# Computed substitutions at a helix-binding face of ribosomal protein L21

## The target face and the starting binder

A single tryptophan, the only one in the chain, marks one end of the site studied here. The target was 50S ribosomal protein L21 from Candidatus Daviesbacteria, a component of the large ribosomal subunit. The binder was a helical minibinder of 89 residues.

Target sequence: MDWVIFELGGRQYQIRPGEELEVDRLPDSTKKLSLDKILMLSEKGKIELGKPYIKKNLSVEVVKNVRHKKIRVATYKAKSNERKVMGQRREVTIVKLLP

Starting design: SLREGIVEIYNLLKEASDAGNAEYAYTLVKAIRIVLGIVKEEGILPKEVVDSQIRELEGLLVEDDPEYVQRNKDLAKKFASRYIEVINQ

Co-folded model of the target and the binder:
């Protein structure tokens, strides 16, 4: 298998065997996820297309959940001339394609 | 081949747009965006050509709204037809 394009939580992702992929945060209870919205895939250079989805038994395993570093966002407030730094964190789940 | 698969995806986009299936057309536009990234990485087309195609496609995604893609279906179909011509040269 060369790659798979699937839909999860309204977003589309590409994953290859042996690749770790960041997806939007999954519930902590999720350790393995069956891909039921497979849009397209490539096997040995041949592309299969879903209309809309391919029925294939593919799953991903959750490797870990990651909280990215705080991103400093400088905010200039005209009335105070004050620079504020706000912390924001992206939460993602790292998944890997199961054989 | 990847080239043949891309042509089929674009034909599906035209079909979904003609059928009024906004959600599927939107999903296909997003999938094409990902496939163009693969085309760029594999060097099948010049990066400038792929970047131009990505920019045009992203114009259809600016509202993040399937109905926007459907309202602009003639643009999406013109995009698909032009790309098919380019990739077959």
């Amino acid at each position: 298998m060369d790659w798979v394009i699937f839909e999860l939580g309204g977003r589309q992702y590409q994953i290859r065997p042996g690749e770790e992929l960041e997806v939007d945060r999954l519930p902590d209870s999720t350790k393995k996820l069956s891909l039921d919205k497979i849009l397209m895939l490539s096997e040995k250079g041949k592309i299969e297309l879903g209309k809309p989805y391919i029925k294939k038994n593919l799953s991903v395993e959750v490797v870990k959940n990651v909280r990215h570093k705080k991103i400093r966002v400088a905010t200039y407030k005209a009335k105070s001339n004050e620079r504020k730094v706000m912390g924001q964190r992206r939460e993602v789940t790292i998944v890997k394609l199961l054989p | 081949s990847l080239r043949e698969g891309i042509v089929e995806i674009y034909n599906l986009l035209k079909e979904a747009s003609d059928a009024g299936n906004a959600e599927y057309a939107y999903t296909l536009v997003k999938a094409i965006r990902i496939v163009l990234g693969i085309v760029k990485e594999e060097g099948i087309l010049p990066k400038e050509v792929v970047d131009s195609q990505i920019r045009e496609l992203e114009g259809l995604l600016v509202e993040d709204d399937p109905e926007y893609v459907q309202r602009n279906k003639d643009l999406a179909k013109k995009f698909a037809s032009r790309y098919i011509e380019v990739i077959n040269q």

The tryptophan, Trp3, shared the target's face with other hydrophobic side chains: Ile5, Leu39, Met40, Ile47 and Leu49. Gln12 and Gln14 added polar edges, while Arg16 and Lys51 supplied positive charge.

Two binder helices covered this face in the starting model. On helix 1, Leu2 met the target's Ile47, and Glu8, Ile9 and Leu12 lay along Leu49. On helix 2, Tyr24 sat by the target's Pro52, Thr27 by Leu39, Ile34 by Ile5 and Gln12, and Ile38 by Trp3, while Glu41 formed a salt bridge with Arg16.

The structures and the effects on binding alike are estimates from a prediction model, plausible perhaps, but never measured.

## The middle of helix 2

The first candidate carried A31L, a substitution strongly favored by the calculation. Ala31 had only grazed the target's Ile5 and Met40; Leu31 pressed against both and against Leu39, and its backbone hydrogen-bonded to Gln12. The larger hydrophobic side chain probably filled space that alanine left open. Elsewhere, the binder's Leu2 now met Trp3 and its Glu8 formed a salt bridge with Lys51, although Tyr24 lost its hydrogen bond to the backbone of Gly50. Leu31 entered the baseline.

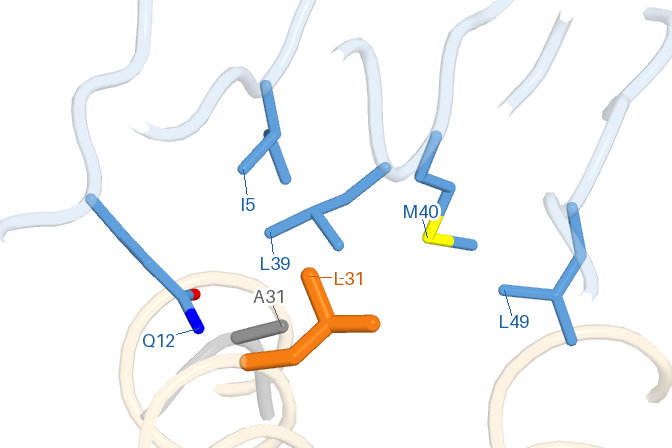
A31L with the target's Ile5, Gln12, Leu39, Met40 and Leu49 in blue, the old side chain in gray and the new one in orange. In every panel, a dashed line is a polar contact in that particular model; the description keeps to bonds found in a majority of the models.

## The start of helix 1

L2I was predicted to be neutral. In the baseline the binder's Leu2 lay against the target's Trp3, whereas Ile2 lay against Ile47 instead. Both side chains are hydrophobic and similar in size, which may be why the exchange cost nothing. The baseline kept Leu2.

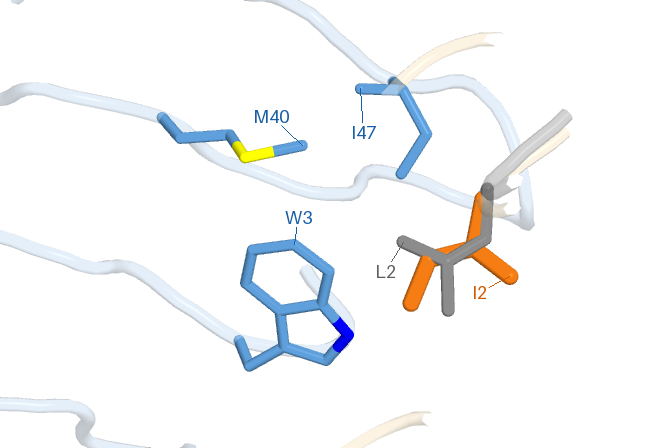
L2I beside the target's Trp3, Met40 and Ile47.

The next candidate combined L2Y and E8Y, and it ranked far worse than the baseline. Neither new tyrosine was placed with confidence, so its contacts cannot be read. Leu2 had touched the target's Trp3, and Glu8 had touched Leu49 and paired with Lys51. Tyrosine brings no negative charge for that lysine, a likely part of the loss, but the pair leaves the shares unresolved.

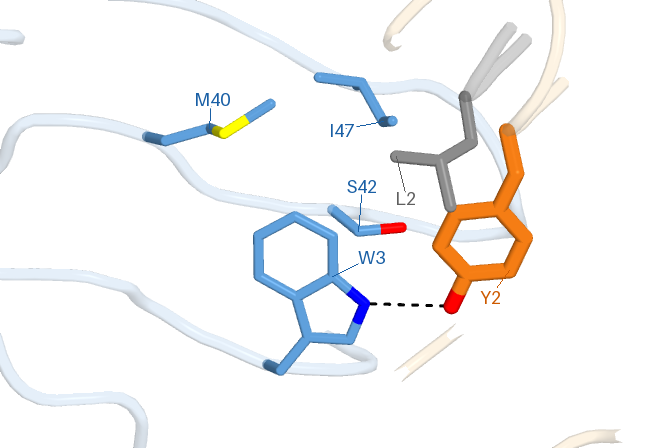
L2Y beside the target's Trp3, Met40, Ser42 and Ile47.

L2F together with I34V was predicted to destabilize the complex relative to the baseline. The contacts do not explain this. Phe2 touched the target's Trp3 and also Ile47, Val34 kept its predecessor's contacts with Ile5 and Gln12, and the binder's Lys30 even gained a salt bridge with Glu7.

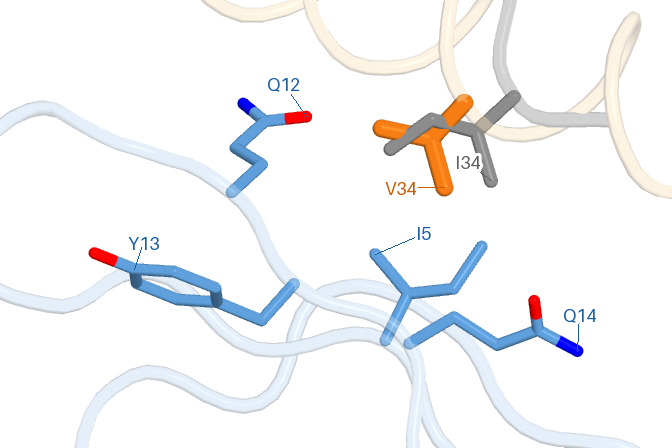
I34V beside the target's Ile5, Gln12, Tyr13 and Gln14.

## The far end of helix 2

I38S and E41F, made together, were disfavored by the calculation. Ile38 had rested on the target's Trp3 and Gln14, and Glu41 had paired with Arg16; neither replacement held a lasting contact. Serine is small and polar, a poor substitute for isoleucine beside tryptophan, and phenylalanine cannot pair with arginine. Which change mattered more was not separated here.

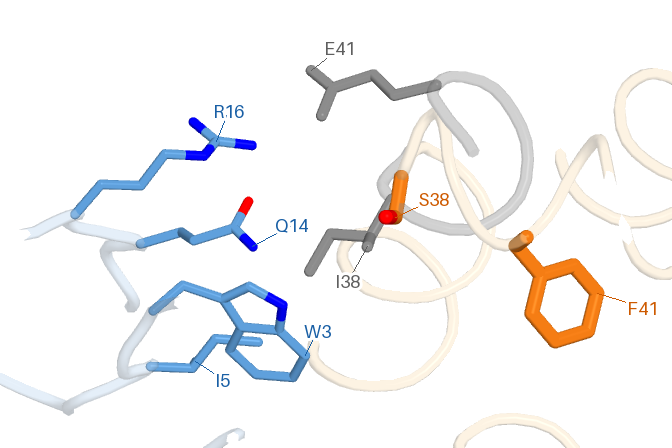
I38S and E41F beside the target's Trp3, Ile5, Gln14 and Arg16.

I38W, tested alone, was predicted to be strongly harmful. Trp38 still covered the target's Trp3 and Gln14 and even reached Ile5. However, the backbone hydrogen bonds from the binder's Thr27 and Leu31 to Gln12 disappeared, as did the salt bridge between Glu41 and Arg16. The larger side chain probably disturbed its neighbors more than its extra contact repaid.

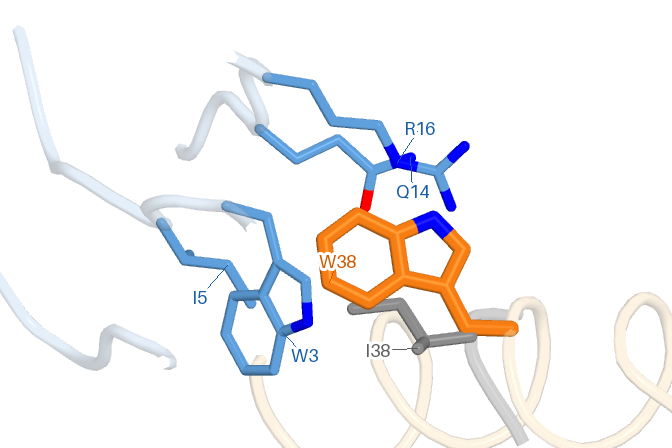
I38W beside the target's Trp3, Ile5, Gln14 and Arg16.

L12F and I38F formed the next pair, which ranked far worse. In the baseline, the binder's Leu12 lay on the target's Leu49 and Lys51, and Ile38 on Trp3 and Gln14. Neither phenylalanine received a confident placement. Both are bulkier than the residues they replaced, so crowding is a reasonable suspicion, though not one the model showed.

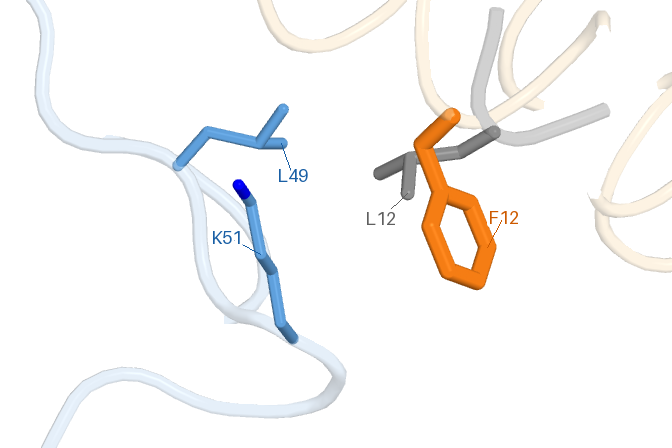
L12F, laid onto the earlier design's pose, beside the target's Leu49 and Lys51.

## Helix 1 beside Leu49 and Lys51

With S1T and E8F, the complex was predicted to be greatly destabilized. Thr1 made only slight contact with the target's Gly45 and Ile47, much as Ser1 had with Ile47. Phe8 stayed on Leu49 but lost the salt bridge with Lys51, and the backbone hydrogen bonds from the binder's Thr27 and Leu31 to Gln12 were also gone. Loss of the negative charge at position 8 probably contributed.

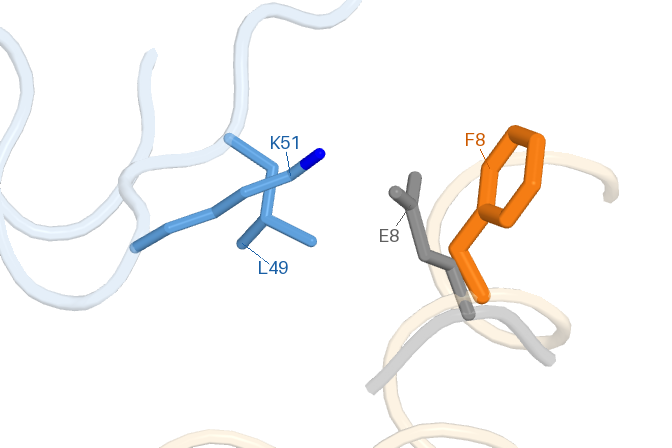
E8F beside the target's Leu49 and Lys51.

L2M and E8D together were predicted to be harmless, leaving the baseline as it was. Met2 touched the target's Trp3 and Ile47. Asp8, one carbon shorter than glutamate, only skimmed Leu49 and no longer formed the salt bridge with Lys51. It did keep the negative charge, which may explain why the pair was tolerated.

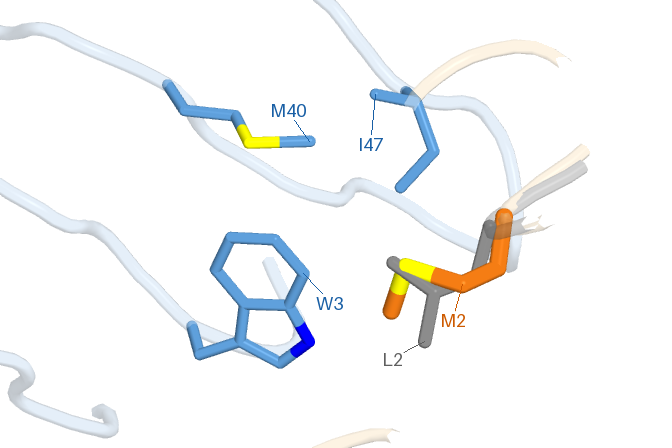
L2M beside the target's Trp3, Met40 and Ile47.

E8Q was joined by L31A, which restored the original residue at position 31, and the calculation strongly disfavored the pair. Neither new side chain was confidently placed. Glutamine is neutral and so cannot pair with the target's Lys51, while alanine is too small to fill leucine's place against Ile5, Leu39 and Met40. Either loss could plausibly hurt, and the pair does not divide the blame.

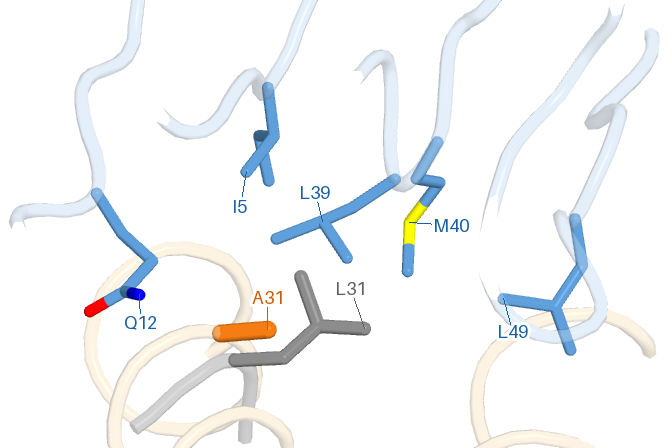
L31A beside the target's Ile5, Gln12, Leu39, Met40 and Leu49.

## Around Gly10 and the outer side of helix 1

K30R and S81D were introduced together, and the candidate ranked better than the baseline. Arg30 kept lysine's side-chain hydrogen bond to the backbone of the target's Gly10, as well as its positive charge. Position 81, on helix 4, had no lasting contact with the target before or after. The listed contacts therefore do not account for the gain, nor do they show which substitution produced it. Both Arg30 and Asp81 joined the baseline.

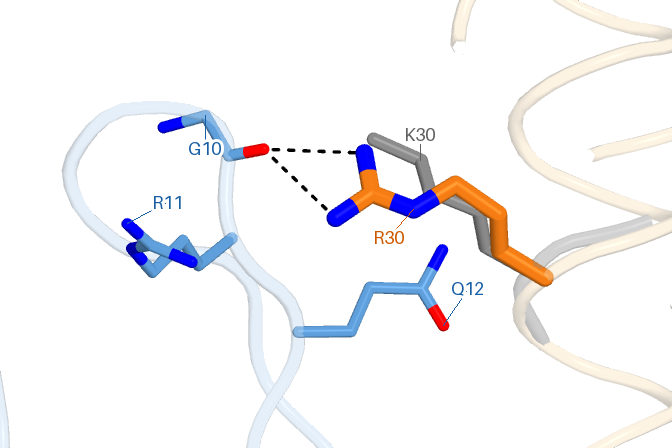
K30R beside the target's Gly10, Arg11 and Gln12.

I9A and Y10L, again a pair, were predicted to be beneficial. The binder's Ile9 had leaned on the target's Met40 and Leu49, whereas Ala9 merely grazed Leu49. Neither Tyr10 nor Leu10 made a lasting contact. Arg30 gained contact with Gln12, while Leu2 lost its firm hold on Trp3. Direct contacts offer no clear reason for the improvement, and the two substitutions were not separated. Ala9 and Leu10 were carried into the baseline.

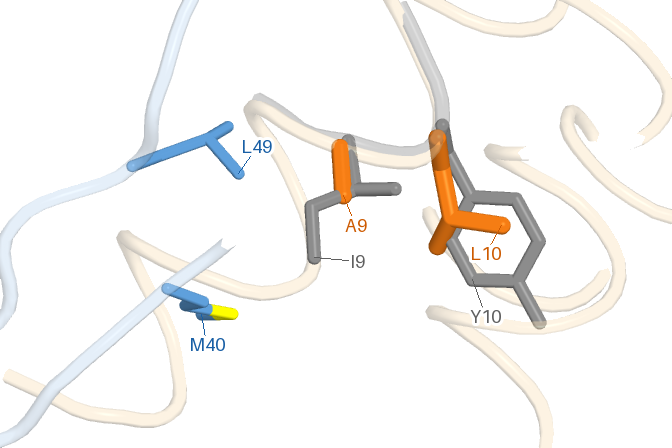
I9A and Y10L beside the target's Met40 and Leu49.

## Helix 2 against Gln12 and Arg16

T27L and L31I, taken together, ranked worse. Leu27 kept the contact with the target's Leu39 and added one with Gln12, but the backbone hydrogen bond to Gln12 was lost. Ile31 retained Leu39 alone, giving up Ile5, Met40 and its own backbone hydrogen bond to Gln12. Isoleucine's different branching may have suited this spot less well, although T27L could also have contributed.

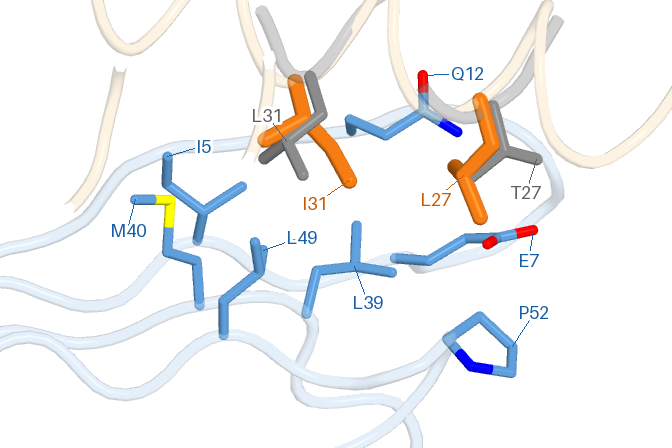
L31I and T27L beside the target's Ile5, Glu7, Gln12, Leu39, Met40, Leu49 and Pro52.

E41Y, tested alone, was predicted to be neutral. The binder's Glu41 had formed a salt bridge with the target's Arg16; Tyr41, which is uncharged, only brushed it. That salt bridge probably adds little to the predicted binding. Glu41 remained in the baseline.

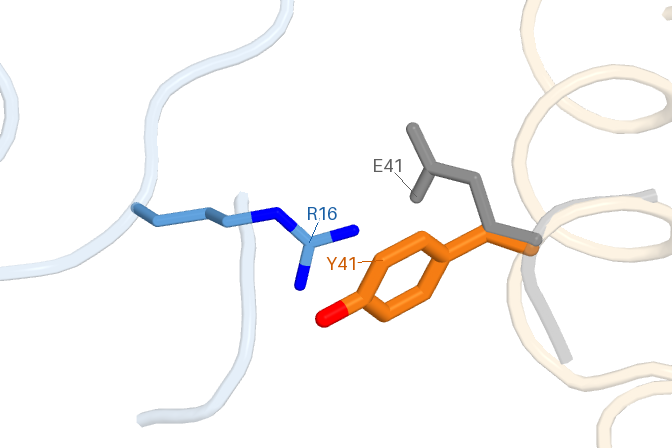
E41Y beside the target's Arg16.

## The edges of the interface

S1I and Y24D were predicted to be strongly deleterious as a pair. Ile1 made only slight contact with the target's Ile47, as Ser1 had with Gly45 and Ile47. Asp24 lost the contact that Tyr24 had made with Pro52, and a small charged side chain is an unlikely replacement for an aromatic one there. The backbone hydrogen bonds from the binder's Thr27 and Leu31 to Gln12 were lost as well.

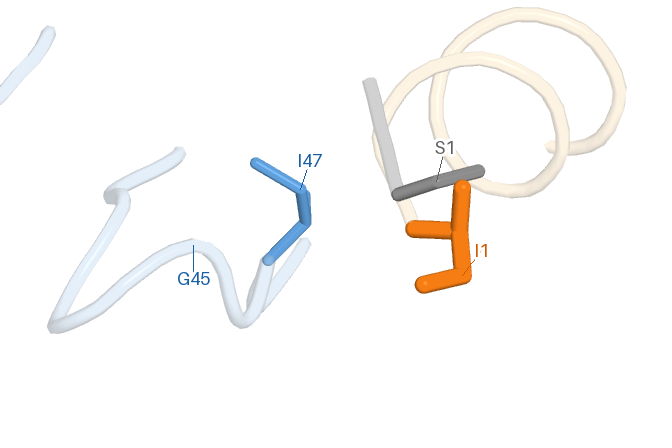
S1I beside the target's Gly45 and Ile47.

L2F returned, this time with I6V, and the calculation disfavored the combination. Phe2 gained firmer contact with the target's Trp3 and Ile47 than Leu2 had in this baseline. The shorter Val6 lost a light touch on Met40, and the binder's Arg30 lost Gln12. These small losses may matter, but they do not clearly explain the result.

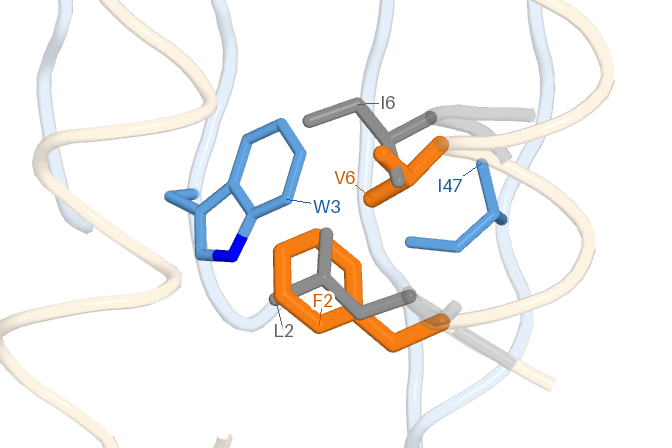
L2F and I6V beside the target's Trp3 and Ile47.

L12M and L31Q together ranked far worse. Neither new side chain was confidently placed. Leu12 had covered the target's Leu49 and Lys51, and Leu31 had covered Ile5, Leu39 and Met40. Polar glutamine is a poor match for that hydrophobic cluster, a likely contributor, though L12M was not tested apart from it.

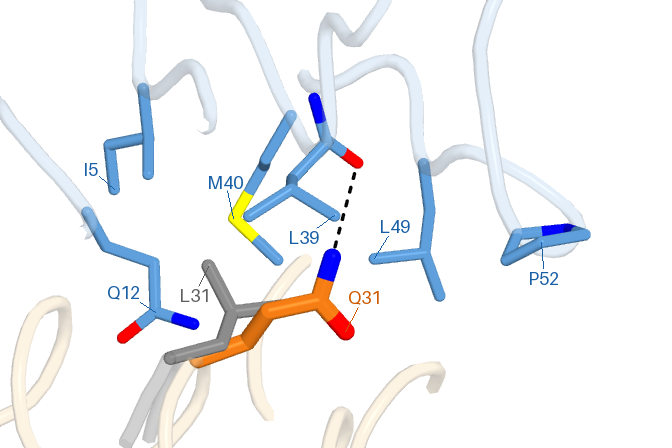
L31Q beside the target's Ile5, Gln12, Leu39, Met40, Leu49 and Pro52.

## The resulting design

The best-ranked design was the baseline carrying A31L, K30R, S81D, I9A and Y10L. It was predicted to be far better than the starting design.

Final design: SLREGIVEALNLLKEASDAGNAEYAYTLVRLIRIVLGIVKEEGILPKEVVDSQIRELEGLLVEDDPEYVQRNKDLAKKFADRYIEVINQ

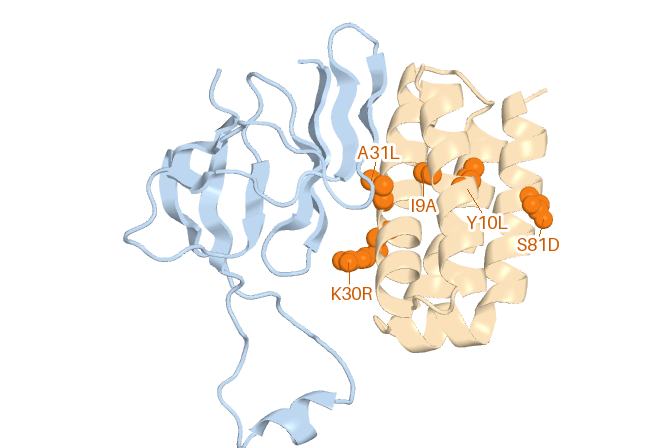
The whole final complex, with the target in pale blue, the binder in pale orange and the side chains that differ from the start as orange spheres.

## What this target wants from a binder

The predictions favor a leucine at binder position 31, set against the target's Ile5, Leu39 and Met40. Its gain over alanine was isolated; isoleucine and glutamine fared worse only in pairs. At position 38, facing Trp3, they favor isoleucine: tryptophan failed alone, and serine and phenylalanine failed in company.

Position 8 appears to want a negative charge near Lys51. Tyrosine, phenylalanine and glutamine all accompanied large losses, while aspartate was tolerated, though every one was tested in a pair. Leucine at position 12 and tyrosine at position 24 also look worth keeping, with the same reservation.

Position 2 accepted isoleucine, and methionine in a pair, but aromatic residues there always came with poorer rankings. The salt bridge to Arg16 from position 41 seems optional. The changes at 30 with 81, and at 9 with 10, helped as pairs for reasons the contacts leave open. They are a reminder that more contact did not always mean a better prediction. What to avoid, on this evidence, is excess bulk at position 38, a polar or undersized residue at 31, and loss of the negative charge at 8.